User: The target is a hydrogenase maturation protease from Demequina, possibly a single domain of it. What site does my minibinder occupy?

Target sequence: MKAPAMVIGLGSPDRGDDAVGAAVAERVRGVVGDGVEVLTREDPTALVHAWHGRHVVVLVDSMISGGVAAGTVTVRRAGTHDAPLPTYAFAAAGRGGSHAFGVAGAVELSRTLGTLPEHVAIVGIESTTFEHGPMSPKVEASIDDAVAAVCAELASAGIATKGSSTKGYEAGTCA

Starting binder: PSPEERQADKERKKKIAEKHFARLRKEKRARLEAEGLLSEAEIRRKERDIEETIAIIMELLFAD

Predicted complex (target, then binder):
């Protein structure tokens, strides 16, 4: 049986803050049950195949919006009943967090083709650097909050999780 | 919908996907070149990876 929900961490693990999606996904793997498949991908094009047939998808990706401080965690919904994503949130910078014209392109292609999951949530982490090297301290410090946001989105979609404490977030268990 | 309507819809969607991927290839190549950190061989390897992904998507969605 294919898991009804999927968590996907996006980004390149060796390109600064672009590693945050994979880092959050690996943390999430430790707190979810068999109803959630967790994977990582570097290129958003793979999303069209990866989420085919899934009911609930939560993506984790770095973003550059310029309007909030680095490490800020945001959630946007882009499922079949939600409005299209703003392109500036994922593609405007053309670098890190936007991966091959970004998540917005994959969502809108899937919507047009009729293959978009009913529930899609994008957990974005405001980021600063995408050069080779480690994640910035502010983005690394955001990982717990991002994990809590992923778990909250799974819970809001009715997906049971193993329970684990999450710091700094009241709804912070995936249960 | 009739079988004829389903086939026409499938062909329309295939054309949309092909157009999307043609644009994506151009943008991916341009971005890989602009980074300046990759050899031509590394760029070609990444292009092959994206072509494999596209082929999987097209087979999944549009194979008879």
């Amino acid at each position: 049986m294919k898991a009804p929900a999927m968590v996907i961490g996006l980004g390149s693990p060796d390109r600064g803050d672009d590693a945050v999606g994979a880092a959050v996904a690996e943390r999430v793997r430790g707190v979810v049950g068999d109803g959630v498949e967790v994977l990582t991908r570097e290129d958003p094009t793979a999303l069209v195949h990866a989420w085919h047939g899934r009911h609930v998808v939560v993506l984790v990706d770095s973003m550059i919006s310029g309007g909030v401080a680095a490490g800020t965690v945001t959630v946007r919904r882009a499922g079949t009943h939600d409005a299209p994503l703003p392109t500036y949130a994922f593609a405007a910078a053309g670098r890190g967090g936007s991966h091959a014209f970004g998540v917005a392109g994959a969502v809108e292609l899937s919507r047009t083709l009729g293959t978009l999951p009913e529930h899609v949530a994008i957990v974005g982490i405001e980021s600063t650097t995408f050069e080779h090297g480690p994640m910035s301290p502010k983005v690394e410090a955001s990982i717990d909050d991002a994990v809590a946001a992923v778990c909250a989105e799974l819970a809001s979609a009715g997906i049971a999780t193993k329970g684990s404490s999450t710091k700094g977030y009241e709804a912070g268990t995936c249960a | 919908p009739s079988p004829e309507e389903r086939q026409a819809d499938k062909e329309r969607k295939k054309k949309i996907a092909e157009k999307h991927f043609a644009r994506l290839r151009k943008e991916k190549r341009a971005r890989l070149e602009a980074e300046g950190l990759l050899s031509e061989a590394e760029i070609r390897r990444k292009e092959r990876d994206i072509e494999e992904t596209i082929a999987i998507i097209m087979e999944l969605l549009f194979a008879d």

Expert: The site is mostly helical. The binder's first helix lies against target Phe101, Gly105, Leu109, Thr112 and Leu113, a largely nonpolar surface. Its second helix covers target Thr45, Ala46, Val48 and His49, beside the target's loop residues Asp43 and His52. All structures and outcomes here are computed rather than measured, so real binding may differ.

User: Call the best design so far the template. What does p.Arg23Trp do in the binder's first helix?

Expert: Predicted affinity falls. Arg23 has no steady contact with the target, and with tryptophan the binder cannot be placed reliably, so contacts do not explain the drop.

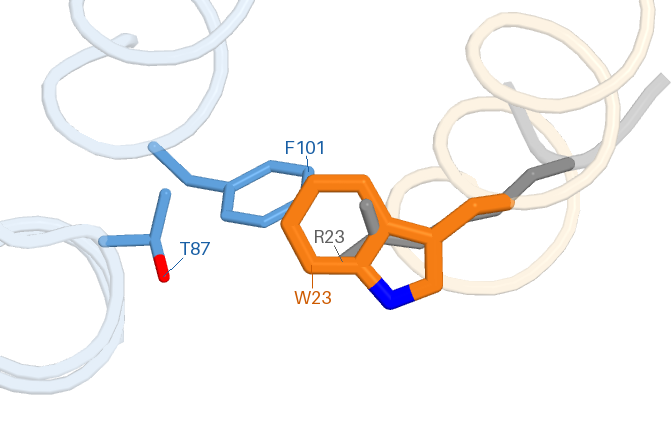
Mutation p.Arg23Trp near target Thr87 and Phe101, with the old side chain gray, the new one orange and target residues blue. Here and below, any dashes link polar atoms that lie close in one sampled model; the text goes by what most predictions agree on, which may be fewer bonds.

User: What about p.Arg31Trp with p.Thr53Phe, one in each helix?

Expert: This design scores below the template. Arg31 rests on target Ala100, and Thr53 on target Thr45 and Ala46. With both aromatics, the binding position is uncertain. The rings may be too bulky, but neither can be blamed individually.

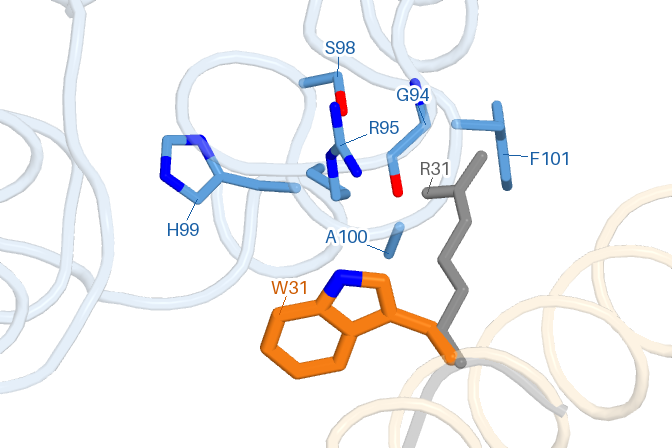
Mutation p.Arg31Trp, laid onto the template's pose, near target Ser98, Ala100 and Phe101.

User: And p.His20Gln with p.Leu24Gln in the first helix?

Expert: The pair is predicted to bind worse. His20 touches target Phe101, Gly105 and Leu109, while Leu24 meets target Thr45 and Phe101. No dependable complex emerges with the glutamines, whose flexible, polar side chains plausibly cover this nonpolar surface less well.

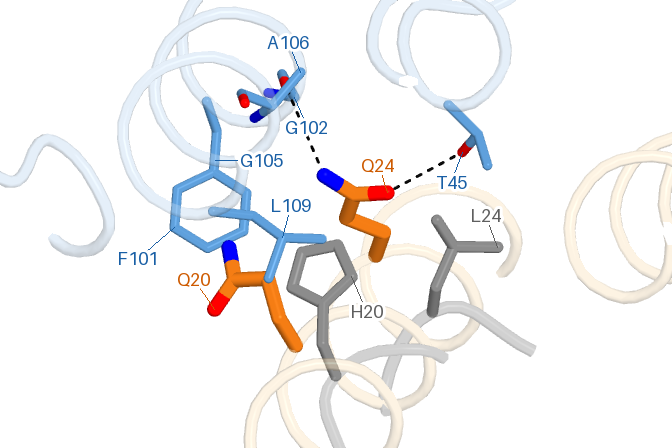
Mutations p.His20Gln and p.Leu24Gln near target Thr45, Phe101, Gly105 and Leu109.

User: How does p.Lys28Met fare, further along that helix?

Expert: It is computed to be unfavorable. Lys28 forms a salt bridge with target Asp43, which uncharged methionine cannot do. That may be the cost, although the mutant's placement is too uncertain to tell.

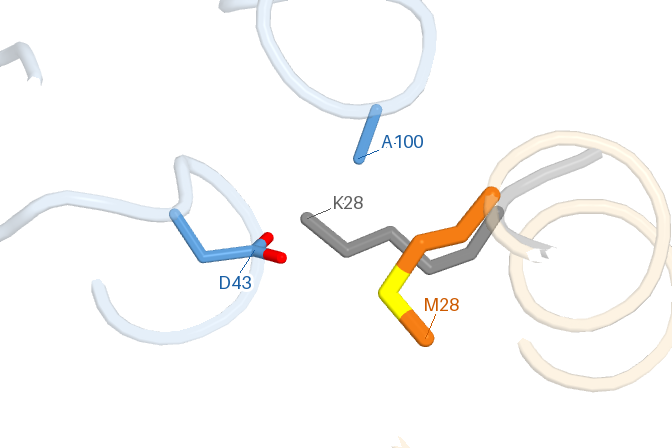
Mutation p.Lys28Met, laid onto the template's pose, near target Asp43 and Ala100.

User: What does p.Thr53Asn do in the second helix?

Expert: Predicted affinity rises sharply, and this design becomes the template. Asn53 keeps threonine's packing against target Thr45 and Ala46, adds packing against target His49, and hydrogen-bonds to target Asp43 and His49. Its amide reaches further than threonine's hydroxyl and can both donate and accept, which probably suits these polar neighbors.

Elsewhere, binder Arg31 gains contact with target Phe101, while binder Leu37, in the loop, meets target Phe130 and makes a backbone hydrogen bond to target Arg15. Binder Lys28 loses its salt bridge.

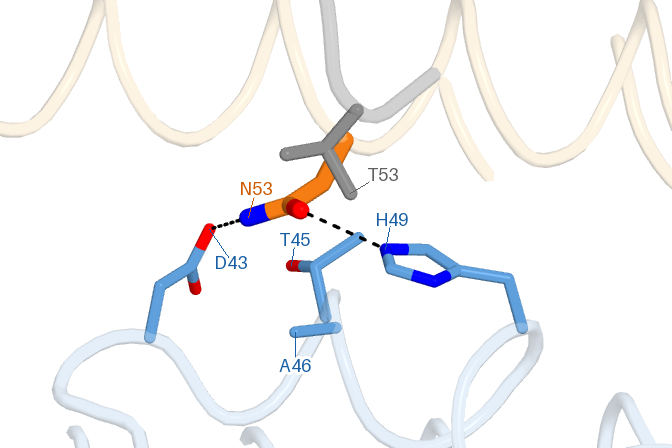
Mutation p.Thr53Asn near target Asp43, Thr45, Ala46 and His49.

User: And p.Asn53His at the same position?

Expert: It scores far below the template. Asn53's hydrogen bonds to target Asp43 and His49 give way to an uncertain complex. Histidine can hydrogen-bond too, so asparagine's size and geometry seem to matter beyond polarity alone.

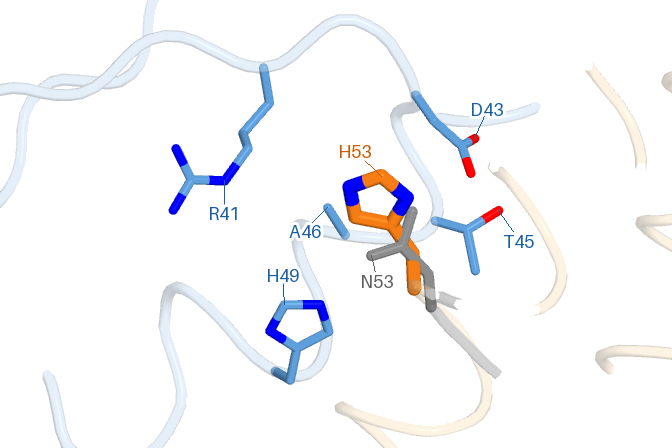
Mutation p.Asn53His, laid onto the template's pose, near target Asp43 and His49.

User: What happens with p.Ile16Leu and p.Glu35Leu in the first helix?

Expert: Predicted affinity falls steeply. Ile16 leans on target Thr112, and Glu35 hydrogen-bonds to the backbone of target Ser98. The leucines change the branching at one position and remove the polar group at the other. The resulting placement is unreliable, and their effects cannot be separated.

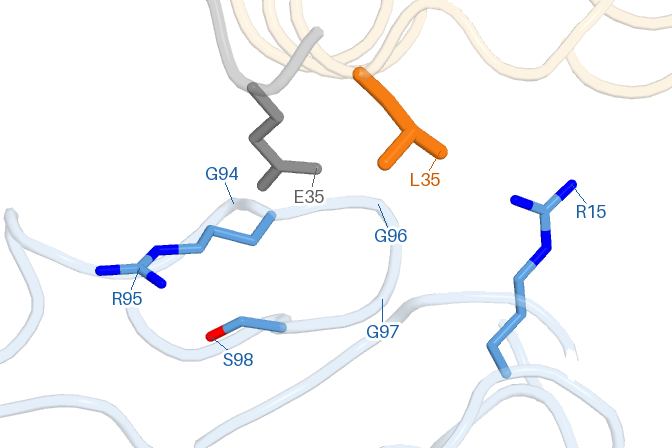
Mutation p.Glu35Leu near target Arg15, Gly97 and Ser98.

User: What about p.Glu35Trp alone?

Expert: It is computed to be harmless, with no gain, so the template stays. Trp35 trades the hydrogen bond to target Ser98 for packing against target Arg95 and Phe130, and binder Glu42 gains a hydrogen bond to target His132. These changes may offset each other.

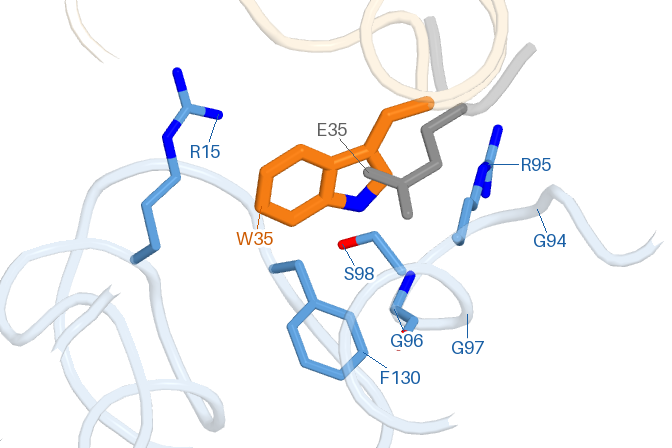
Mutation p.Glu35Trp near target Arg95, Ser98 and Phe130.

User: And p.Glu27Asn, also in the first helix?

Expert: Predicted affinity holds level, and the mutation is not kept. Glu27 touches target Phe101, whereas the shorter asparagine has no steady partner. Binder Lys46 gains a salt bridge with target Glu42 and binder Leu61 meets target His52, perhaps compensating.

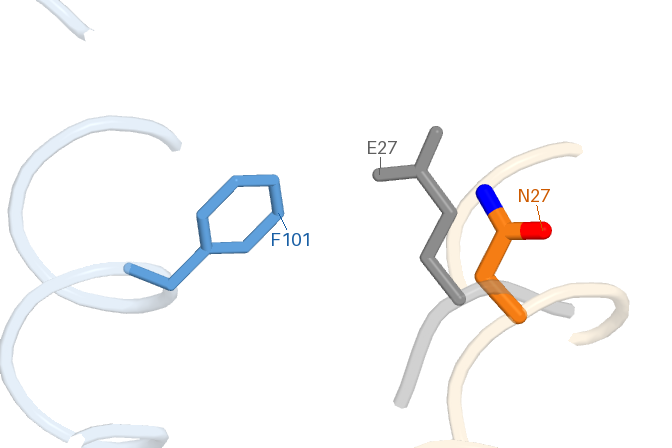
Mutation p.Glu27Asn near target Phe101.

User: How does p.Ile57Thr fare in the second helix?

Expert: It is predicted to bind worse. Ile57 sits against target Thr45, Val48 and His49. Threonine still touches target Val48 and hydrogen-bonds to target His49, but the binder shifts. Despite new contacts elsewhere, binder Ile16, Phe21 and Arg31 lose their packing. A hydrogen bond apparently cannot replace isoleucine's nonpolar bulk here.

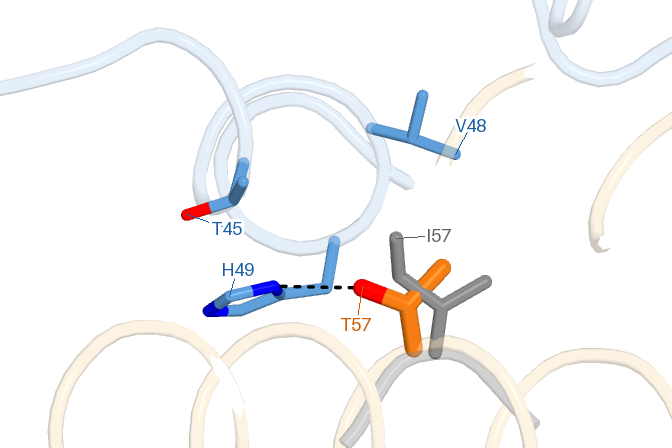
Mutation p.Ile57Thr near target Thr45, Val48 and His49.

User: What does p.Lys13Gln do, early in the first helix?

Expert: It is computed to be strongly unfavorable. Glutamine touches target Leu113 as lysine does, so local packing explains little. Further away, binder Asn53 loses its hydrogen bond to target Asp43, which may outweigh the salt bridges gained by binder Lys28 and Lys46.

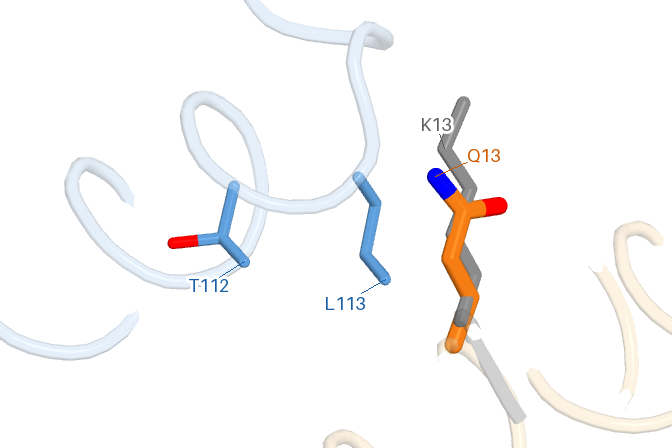
Mutation p.Lys13Gln near target Thr112 and Leu113.

User: And p.Lys13Met?

Expert: This design also scores far below the template. Methionine keeps the contact with target Leu113 and adds target Thr112, yet binder Asn53 again loses its bond to target Asp43. Polar and nonpolar replacements both fare poorly, suggesting that lysine's charged tip matters.

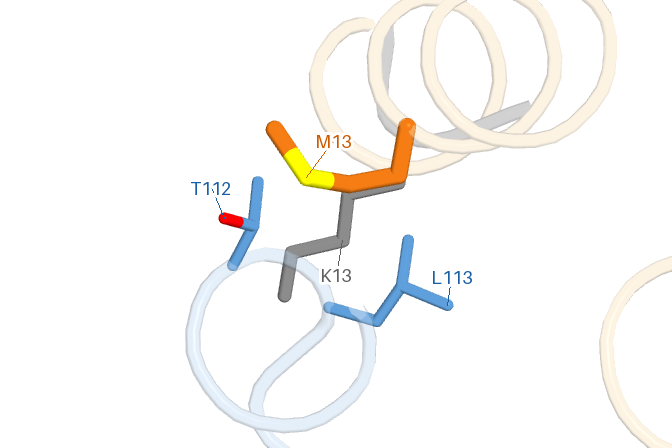
Mutation p.Lys13Met near target Thr112 and Leu113.

User: What about the neighbors p.Ile16Leu and p.Ala17Leu?

Expert: Together they are predicted to bind much worse. Ala17 only grazes target Leu109 and Leu113, and Leu17 packs against both, but Leu16 loses isoleucine's contact with target Thr112. Binder Leu37 and Phe62 also lose packing, and binder Asn53 its bond to target Asp43. Added bulk may disturb how the binder sits.

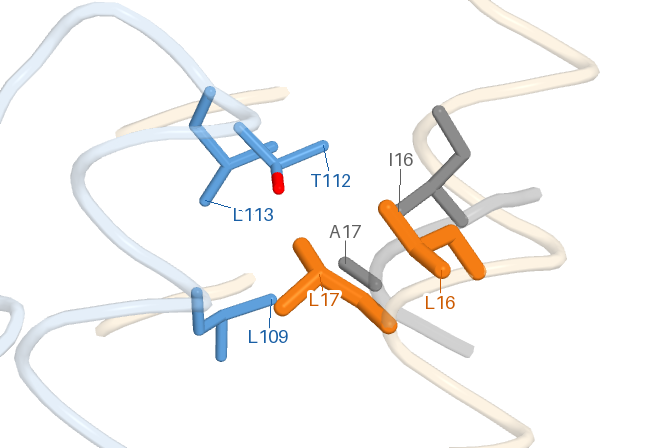
Mutations p.Ile16Leu and p.Ala17Leu near target Leu109, Thr112 and Leu113.

User: What happens with p.Arg23Trp and p.Ile50Leu, one in each helix?

Expert: Predicted affinity rises, and both mutations join Asn53 in the template. Arg23 hardly reaches target Phe101, whereas tryptophan lays its broad ring against it. Ile50's backbone hydrogen bond to target Asp43 gives way to Leu50 packing against target Thr45. Binder Lys28 and Lys46 gain salt bridges with target Asp43 and Glu42, respectively, while binder Phe62 leaves target Leu113.

Neither mutation can take the credit alone. Trp23 scores below arginine in the starting design, so its effect may depend on context.

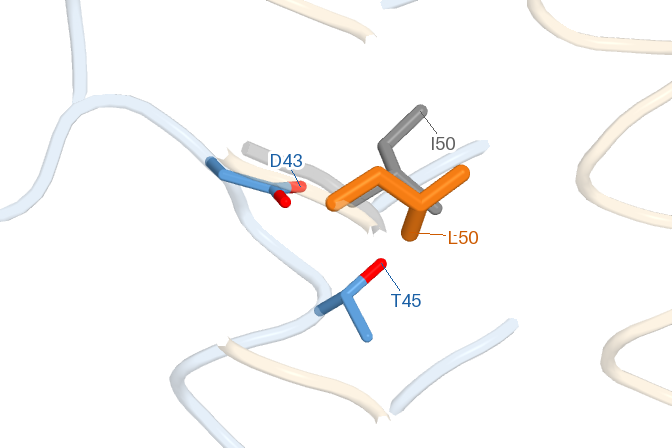
Mutation p.Ile50Leu near target Asp43 and Thr45.

User: How does p.Ile57Leu compare with that template?

Expert: It scores far below it. Ile57 rests on target Val48 and His49, while leucine leaves the binder without a convincing placement. Leucine preserves size and threonine preserves branching near the backbone, so this position appears to need both.

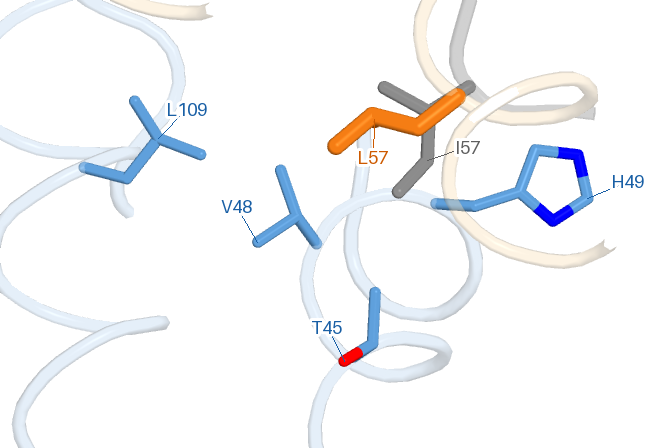
Mutation p.Ile57Leu near target Thr45, Val48 and His49.

User: And p.Arg31Leu with p.Asn53Lys?

Expert: The pair is computed to be very harmful. Arg31 contacts target Phe101, and Asn53 links target Asp43 and His49. The mutant complex is too uncertain to read. Lysine probably cannot reproduce the short amide's bonds, though losing arginine may contribute.

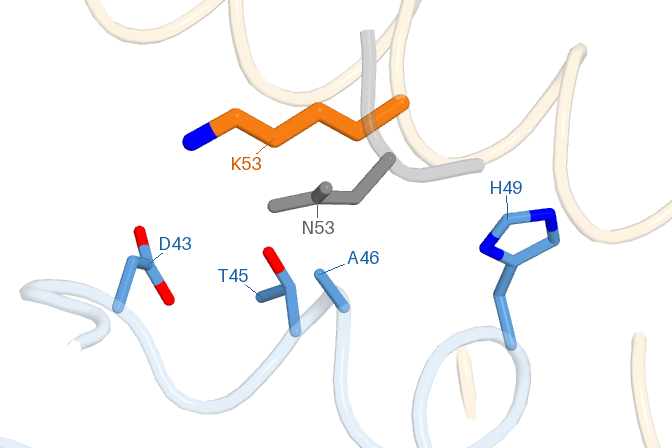
Mutation p.Asn53Lys near target Asp43 and His49.

User: What does p.Glu42Tyr do in the binder's second helix?

Expert: Predicted affinity is about unchanged, and the template stays. A salt bridge with target Arg15 becomes tyrosine packing against the same residue, apparently an even trade. Binder Leu37 loses its contacts with target Arg15 and Phe130, while binder Phe62 regains target Leu113.

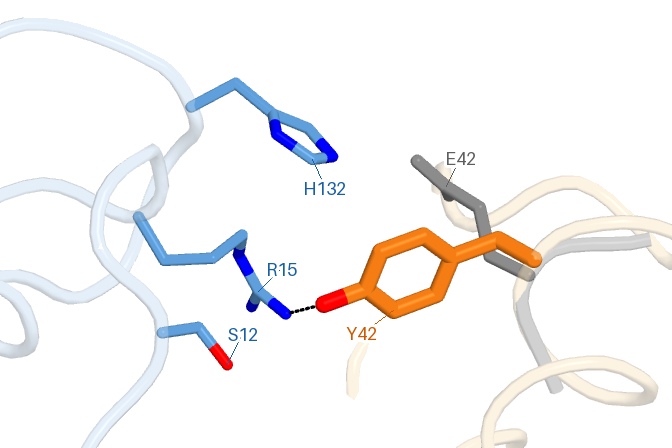
Mutation p.Glu42Tyr near target Ser12, Arg15 and His132.

User: What about p.Ala17Leu with p.Phe21Leu in the first helix?

Expert: Predicted affinity falls a long way. Leu17 packs against target Leu109 where alanine only brushes it, but Leu21 loses phenylalanine's contact with that residue, and binder His20 leaves target Gly105. Moving bulk from position 21 to 17 seems to spoil the fit.

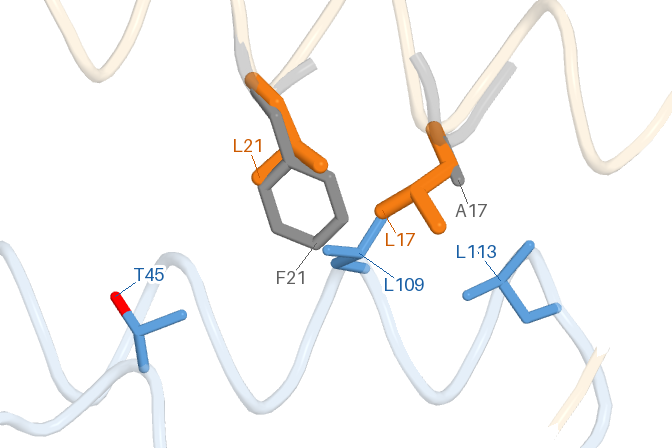
Mutations p.Ala17Leu and p.Phe21Leu near target Thr45, Leu109 and Leu113.

User: And p.Ala17Phe with p.Leu24Ile?

Expert: This design is predicted to bind far worse. Phe17 makes fuller contact with target Leu109, while Ile24 keeps leucine's contact with target Phe101 but loses target Thr45. Every design that enlarges Ala17 fares badly, suggesting limited room, although each carries a second mutation.

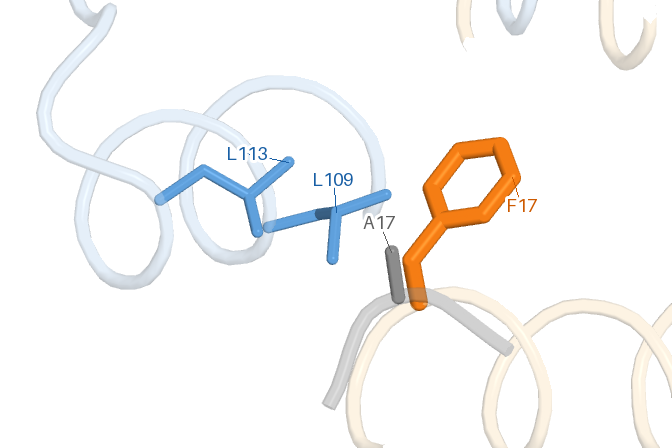
Mutation p.Ala17Phe near target Leu109 and Leu113.

User: Which design comes out best overall?

Expert: The one carrying p.Arg23Trp, p.Ile50Leu and p.Thr53Asn. It is predicted to bind far better than the start, with a confidently modelled interface.

Its sequence is: PSPEERQADKERKKKIAEKHFAWLRKEKRARLEAEGLLSEAEIRRKERDLEENIAIIMELLFAD

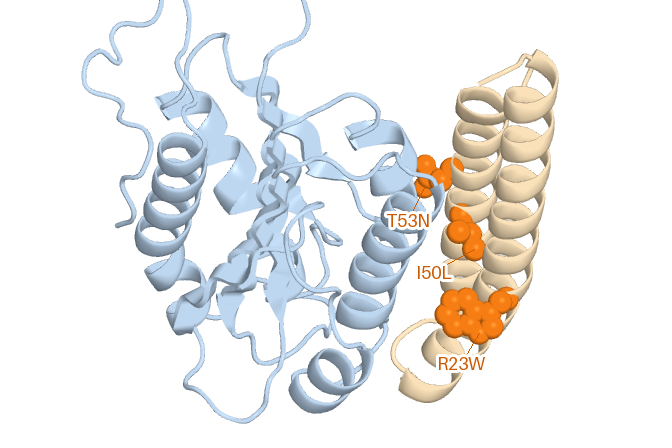
The whole final complex, with the target pale blue, the binder pale orange and side chains that differ from the start as orange spheres.

User: What does this target want from a binder?

Expert: On the binder's second helix, the predictions most clearly favor asparagine at 53, hydrogen-bonded to target Asp43 and His49, and isoleucine at 57 against target Val48 and His49. On the first helix, they favor Lys13 at target Leu113. Paired mutations also support keeping binder Ile16, His20, Phe21 and Leu24 over the target's nonpolar surface, with a small residue at 17.

With binder Asn53 present, they favor the combination of Trp23 against target Phe101 and Leu50 against target Thr45, accompanied by salt bridges from binder Lys28 and Lys46 to the target's acidic loop. Binder positions 27, 35 and 42 look more tolerant, each accepting a replacement without gain.

The predictions argue against large side chains at binder position 53, threonine or leucine at 57, and uncharged replacements at 13 or 28. They also discourage extra packing that comes at the cost of the hydrogen bond between binder Asn53 and target Asp43.